# Editing an antibody Fv against a TusA family sulfurtransferase

The target is a sulfurtransferase TusA family protein from Alphaproteobacteria.

Target sequence: MIENSDQQRALLAHQTLDISHESCPMTFVRTRLALDRLPIGQVLLVLLQGAEPIANVPRASASLGHEIVEMALGSDGITRLWIRKSAPR

Starting Fv, with heavy (HC) and light (LC) chains each numbered sequentially: VH: QVQLQQPGAELVKPGTSMKLSCKASGYTETHYSIHWVKQRPGQGLEWIGMIYPIVGIGKYNENFKSKATLTVDKSSSTAYMQFSSLTSEDSAVYYCVRENYPKYPNYRYFDYWGQGTTLTVSS VL: DIVLTQSPASLAVSLGQRATISCRASESVEELIAETFHWYQQKPGQPPKLLIFRASKLQSGIPVRFSGSGSRTDFTLTINPVEADDVATYYCHQLLFSTSTFGSGTKLEIK

Co-folded model of the target and the binder:
Amino acid sequence: MIENSDQQRALLAHQTLDISHESCPMTFVRTRLALDRLPIGQVLLVLLQGAEPIANVPRASASLGHEIVEMALGSDGITRLWIRKSAPR
Amino acid sequence: QVQLQQPGAELVKPGTSMKLSCKASGYTETHYSIHWVKQRPGQGLEWIGMIYPIVGIGKYNENFKSKATLTVDKSSSTAYMQFSSLTSEDSAVYYCVRENYPKYPNYRYFDYWGQGTTLTVSS
Amino acid sequence: DIVLTQSPASLAVSLGQRATISCRASESVEELIAETFHWYQQKPGQPPKLLIFRASKLQSGIPVRFSGSGSRTDFTLTINPVEADDVATYYCHQLLFSTSTFGSGTKLEIK
Repeated sequence: MIENSDQQRALLAHQTLDISHESCPMTFVRTRLALDRLPIGQVLLVLLQGAEPIANVPRASASLGHEIVEMALGSDGITRLWIRKSAPR
Repeated sequence: QVQLQQPGAELVKPGTSMKLSCKASGYTETHYSIHWVKQRPGQGLEWIGMIYPIVGIGKYNENFKSKATLTVDKSSSTAYMQFSSLTSEDSAVYYCVRENYPKYPNYRYFDYWGQGTTLTVSS
Repeated sequence: DIVLTQSPASLAVSLGQRATISCRASESVEELIAETFHWYQQKPGQPPKLLIFRASKLQSGIPVRFSGSGSRTDFTLTINPVEADDVATYYCHQLLFSTSTFGSGTKLEIK
């Protein structure tokens, strides 16, 4: 369900991937798959939870050449990571 | 209760490399980005860059990418800005500032500022 | 990159009158919205202090004589009535995607 007006005015992503209930290495495997399928310039929102995915997924995505647009820990305990798809390395 | 503690002043010689500190207290520092802002005497505010403390990834103003490196020591809740090589043009007040903590990035602003470090680069 | 153009650079106002400060953003991102624009007050020797966030919302502890308005690329800070404590420099600010830009500042003086 779409939340109230805050979500309507929030940064929109072209695709959303919820891996907040998964652990490494599957968190990055799924993130990479989603990024591979995303058109260059589009933004993937990744929902993360747990110290290991929060540290590893952004770092690994950046090492592949993608841009970390924004990263935030929400009041719901979910870390939100916006990644812009860049050209392949 | 939220505090960003900065040294009041630093006097250094040109060509020196140094690190300015910003110690965070009164909140969970891994939840909030830290930004750095430069202000030359009698002049406006210039954004230098920011760092996400939990991952150590930063973003930089293009004009400062070759001058400054931003880091965080999570164990001491301290953010750092390191200068590559100081010149007289680097003499300024340097503020660290906290970006607030909303769920979405378009609802962000700077809610707490450090008191600033006055850096003087002089022979 | 977004450029914030403030006007005027300085403003002298009598006590009790209205001060109006303008900020115009260049358009470099089409989804730019008012929620990314903020206003700060800076008194000599002090760090900036947040006055208005998200274009029009008053920060806690700030007097109601401060107000903000605007949309898209044109934003206004209004101080009404101006008091002696308001002598300061005022900056508009955009923060989006953890990337920041400040306006050039407007000095307010009492004439």

All structures and changes in binding described here are computed predictions, not laboratory measurements.

## Round 1

HC V55→L + LC E35→R scores below the starting design, our first reference. HC V55 sits against target A55, P58 and M71, with a backbone hydrogen bond to R59, while LC E35 has no stable contact. Leucine may crowd the valine's site, but the variant cannot be placed reliably on the target.

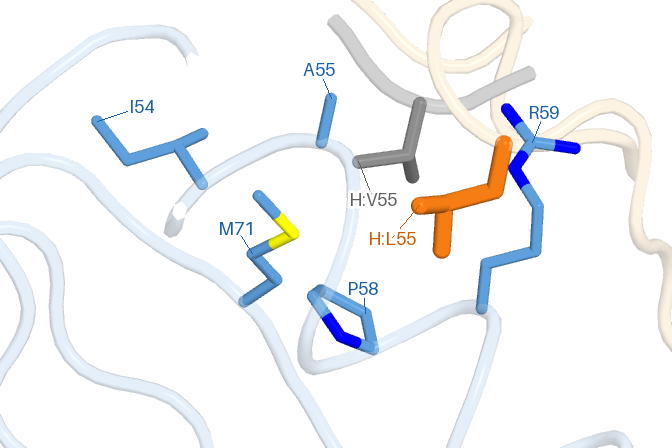
HC V55→L beside target A55, P58 and M71, with the old side chain gray, the new one orange and target residues blue. The close-ups each come from a single predicted structure, whose polar contacts are dashed; a bond that most other predictions lack is treated as absent in the text.

## Round 2

LC E35→R alone comes out about level with the reference and is not kept. The arginine only grazes target M1, and HC Y52 loses its hydrogen bond to target E70 at no apparent cost. This points to the leucine as the likely problem in round 1.

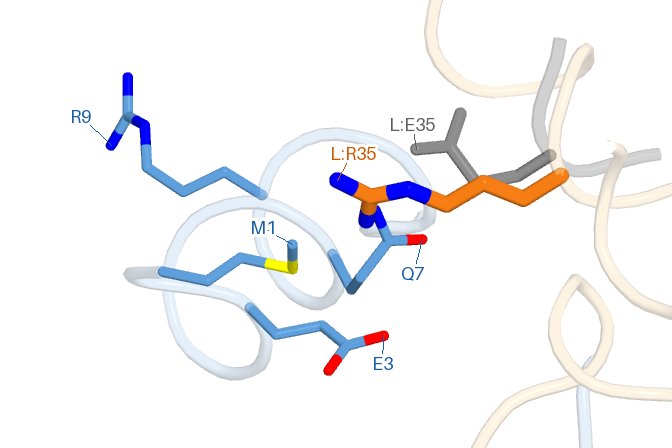
LC E35→R near target M1, E3, Q7 and R9.

## Round 3

HC Y104→H + LC S98→I falls behind in the prediction. HC Y104 rests on target A10, and LC S98 hydrogen-bonds to target E70 through both backbone and side chain. Losing serine's hydroxyl may hurt, although the variant's placement is uncertain and either edit could be responsible.

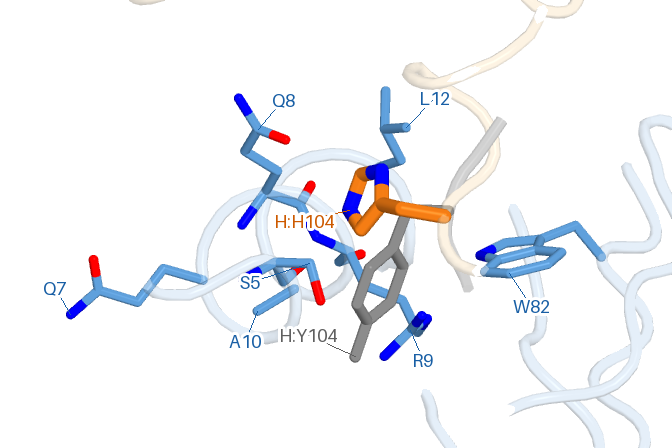
HC Y104→H near target R9, A10 and W82.

## Round 4

HC Y52→K + HC R108→Y scores below the reference. Both original residues engage target E70: Y52 by a hydrogen bond, while also touching target M71, and R108 by a salt bridge. No dependable arrangement emerges, suggesting that a positive charge at HC 52 cannot replace what is removed.

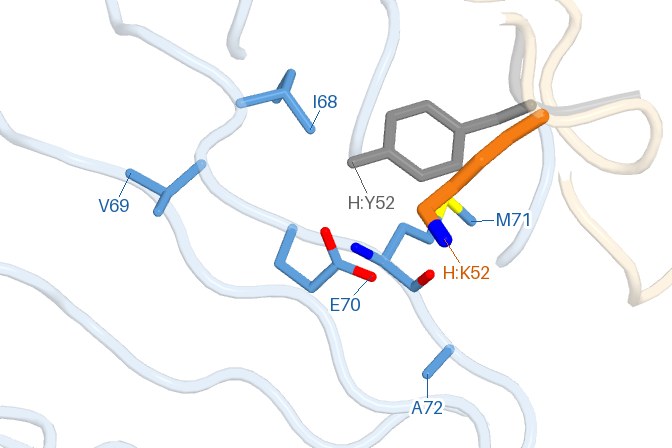
HC Y52→K, overlaid on the reference pose, beside target E70 and M71.

## Round 5

HC Y107→D + HC R108→Y also comes out behind. HC Y107 has no consistent partner, so losing the neighbouring arginine's salt bridge is the simpler explanation. The added aspartate might also repel target E70, but the modelled complex is too uncertain to tell.

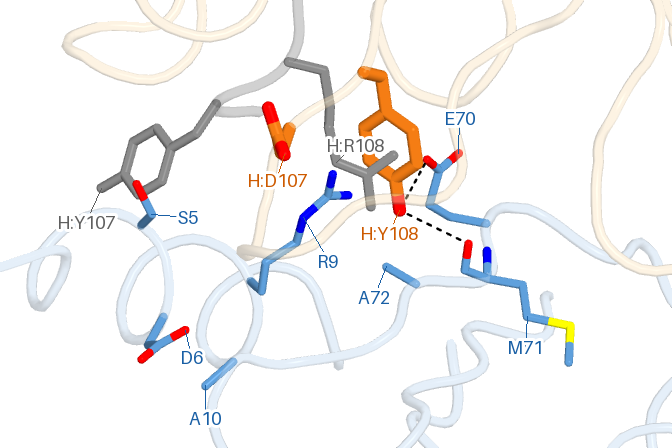
HC Y107→D + HC R108→Y near target D6, R9 and E70.

## Round 6

HC Y104→G + HC R108→G scores below the reference. Glycines remove the side chains that meet target A10 and E70, and probably loosen the third HC binding loop. Either effect could explain why the Fv finds no convincing position.

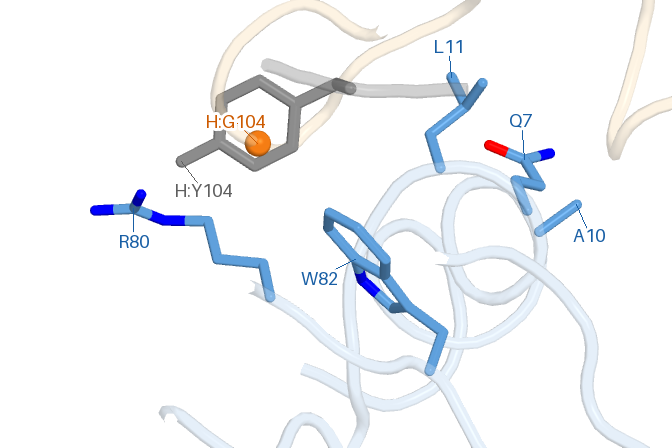
HC Y104→G near target A10, R80 and W82.

## Round 7

With HC Y52→K + HC R108→N, the prediction again favors the reference. Asparagine is shorter than arginine and neutral, so it cannot keep the salt bridge to target E70. The variant's docking is unresolved, and the accompanying lysine could contribute too.

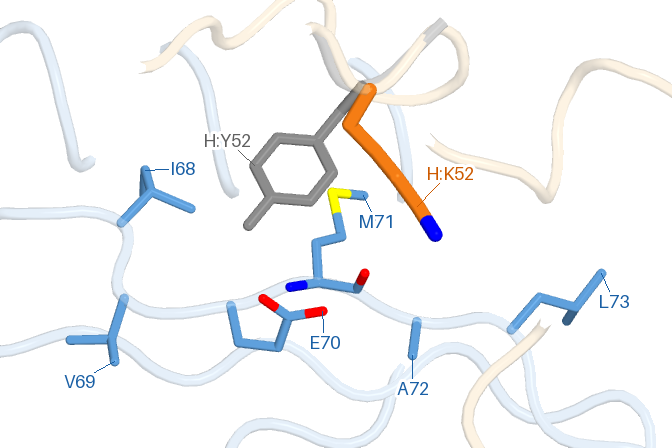
HC Y52→K, superimposed on the reference pose, with target I68 through L73.

## Round 8

HC Y52→D + HC Y107→W comes out behind. Aspartate removes the ring lying against target M71 and brings negative charge toward E70, a plausible mismatch. Without a trustworthy structure, the effect of the bulkier tryptophan remains unknown.

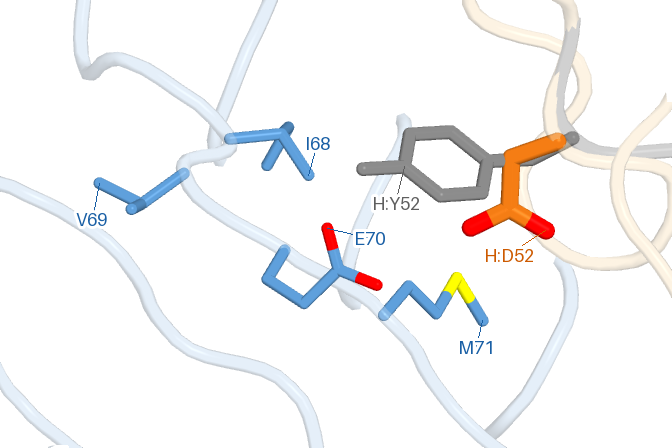
HC Y52→D, laid over the reference pose, beside target I68 through M71.

## Round 9

HC I57→M + HC Y101→F scores below the reference. HC I57 leans on target P58, while HC Y101 touches target L73 and hydrogen-bonds to its backbone. Phenylalanine lacks the hydroxyl for that bond, and flexible methionine may fit less well, but no reliable placement separates these explanations.

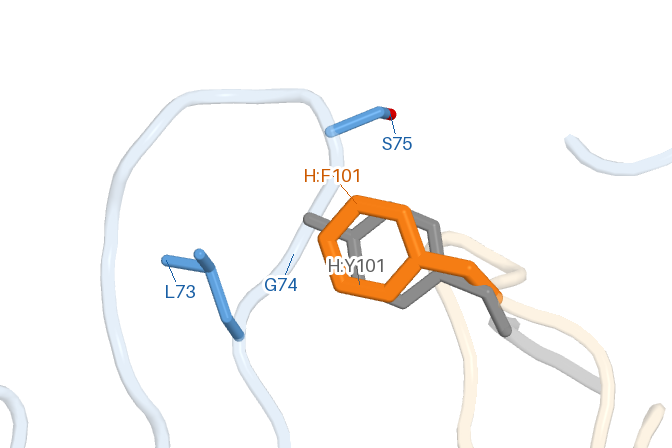
HC Y101→F beside target L73, G74 and S75.

## Round 10

HC Y101→F + LC S98→Y trails the reference in the prediction. The hydroxyl that reaches target L73 is again missing, and a large ring replaces the small serine at target E70. Both could disrupt hydrogen bonding, though the new geometry is unsettled.

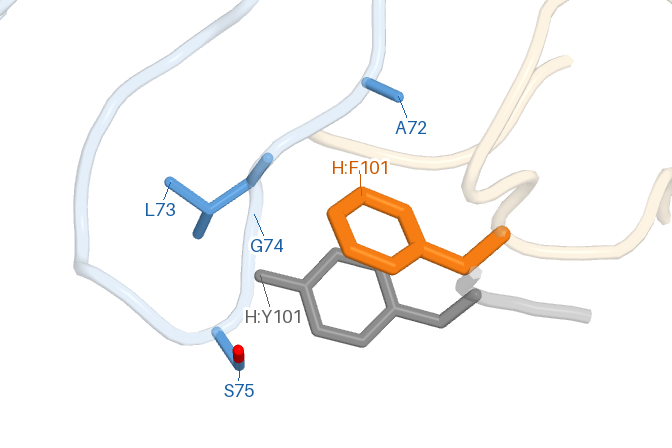
HC Y101→F with target A72 through S75.

## Round 11

HC V55→W scores below the reference. The variant cannot be positioned with confidence, but together with the leucine result, this suggests that the space among target A55, P58 and M71 suits a compact side chain.

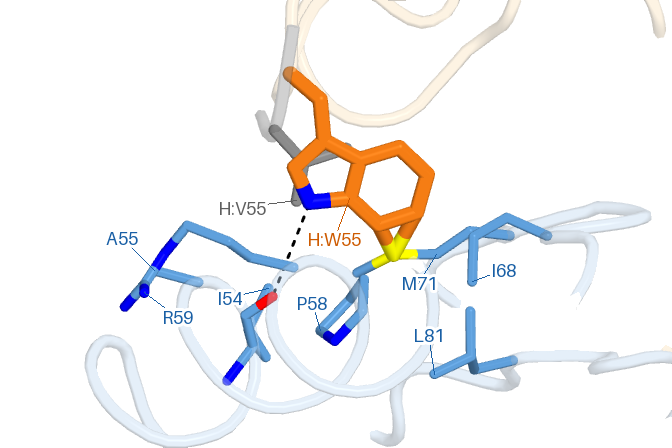
HC V55→W among target A55, P58, R59 and M71.

## Round 12

HC P102→L + HC K103→D comes out ahead and becomes the reference. Where proline only brushed target A72, leucine lies against L73. The lysine sat close to the like-charged target R80, whereas aspartate merely skims L73. Better hydrophobic contact and relief of repulsion are both plausible, and neither is isolated. The Fv also shifts, bringing HC Y104 onto target A72 and R80, while HC Y52 loses its hydrogen bond to target E70.

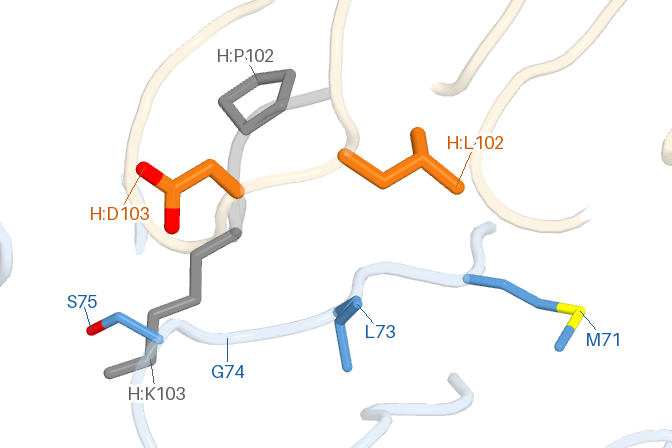
HC P102→L + HC K103→D near target L73, G74 and S75, with the old binder overlaid on the new pose.

## Round 13

HC Y104→I + LC F97→N scores below the new reference. By now HC Y104 spreads across target R9, A72, G74, R80 and W82, while isoleucine reaches only Q8. LC N97 still touches target V69 but lacks the backbone hydrogen bond to E70. Losing tyrosine's broad contact looks costly, though both edits may contribute.

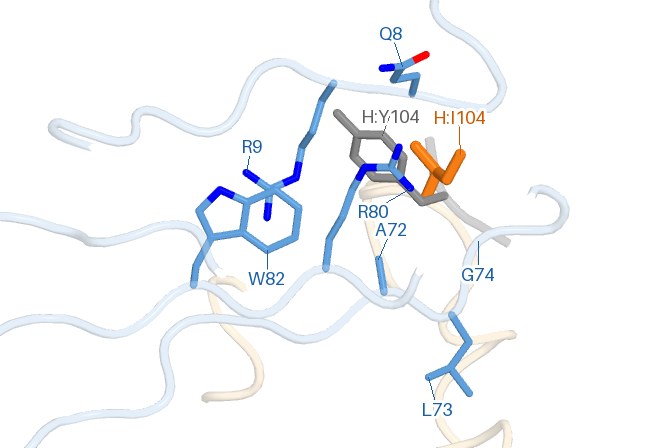
HC Y104→I with target Q8, A72, R80 and W82.

## Round 14

HC Y52→W scores above the reference and is carried forward. Tyrosine was touching only target M71, whereas the larger indole covers I68, E70 and M71 along the strand. As the Fv adjusts, HC V55 regains contact with target M71. A preference for a broad aromatic surface would also fit the earlier setbacks involving lysine and aspartate here.

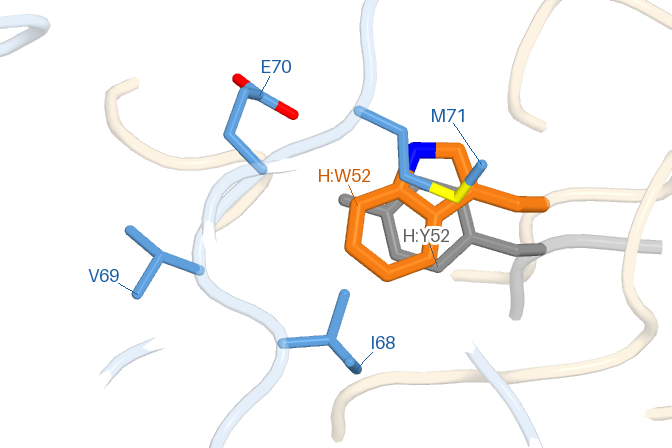
HC Y52→W against target I68 through M71.

## Round 15

HC H31→D + HC Y107→S comes out ahead, and both edits join the reference. HC 31 contacts target L73 before and after. HC Y107 had come to rest on target Q7 and A10; serine instead hydrogen-bonds through its backbone to target D6. In the shifted complex, HC L102 gains a backbone-to-backbone hydrogen bond with target L73. The smaller serine may let the loop settle, but the aspartate could share the credit.

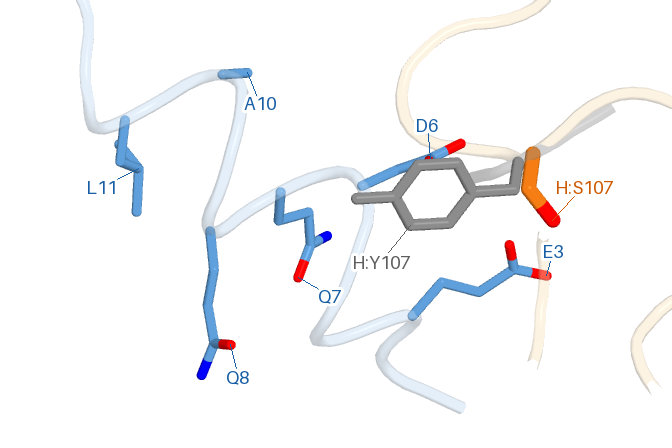
HC Y107→S near target D6, Q7 and A10.

## Round 16

LC F97→V scores below the reference and is dropped. Phenylalanine spans target R9 and V69; valine keeps V69 but exchanges R9 for L11 and E70. The Fv moves, and HC L102 loses its backbone bond to target L73, so the ring may help hold the overall orientation.

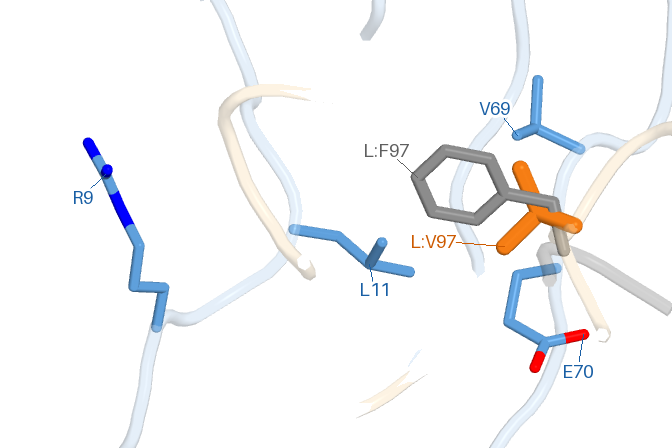
LC F97→V with target R9, L11, V69 and E70.

## The final design

The best design is the reference from round 15, carrying HC H31→D + HC Y52→W + HC P102→L + HC K103→D + HC Y107→S. It comes out far ahead of the start in the prediction, with a confidently modelled interface.

Final sequence: VH: QVQLQQPGAELVKPGTSMKLSCKASGYTETDYSIHWVKQRPGQGLEWIGMIWPIVGIGKYNENFKSKATLTVDKSSSTAYMQFSSLTSEDSAVYYCVRENYLDYPNSRYFDYWGQGTTLTVSS VL: DIVLTQSPASLAVSLGQRATISCRASESVEELIAETFHWYQQKPGQPPKLLIFRASKLQSGIPVRFSGSGSRTDFTLTINPVEADDVATYYCHQLLFSTSTFGSGTKLEIK

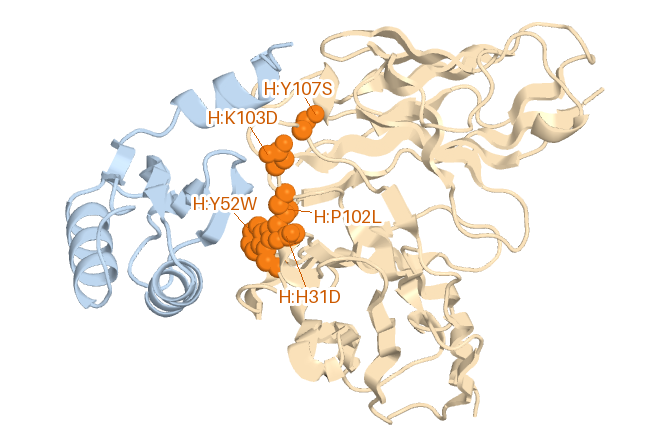
The final complex, with the target pale blue, the binder pale orange and side chains that differ from the start as orange spheres.

## What the predictions favor

The predictions favor a binder that covers the target strand from E67 to L73. A large aromatic at HC 52 has the clearest support. Nearby, compact HC V55 suits the surface around target A55 and P58, and larger replacements are best avoided.

Target E70 is met by positive HC R108 and small, polar LC S98. Every variant replacing either falls behind, although always with another edit present.

Around target L73, R80 and W82, the favored loop has tyrosines at HC 101 and 104, hydrophobic leucine at HC 102 and no positive charge at HC 103. Small HC S107 and acidic HC D31 are favored as a pair. All of these preferences rest on combined edits.

Finally, the predictions favor keeping the aromatic LC F97 against target R9 and V69, and avoiding a smaller side chain there.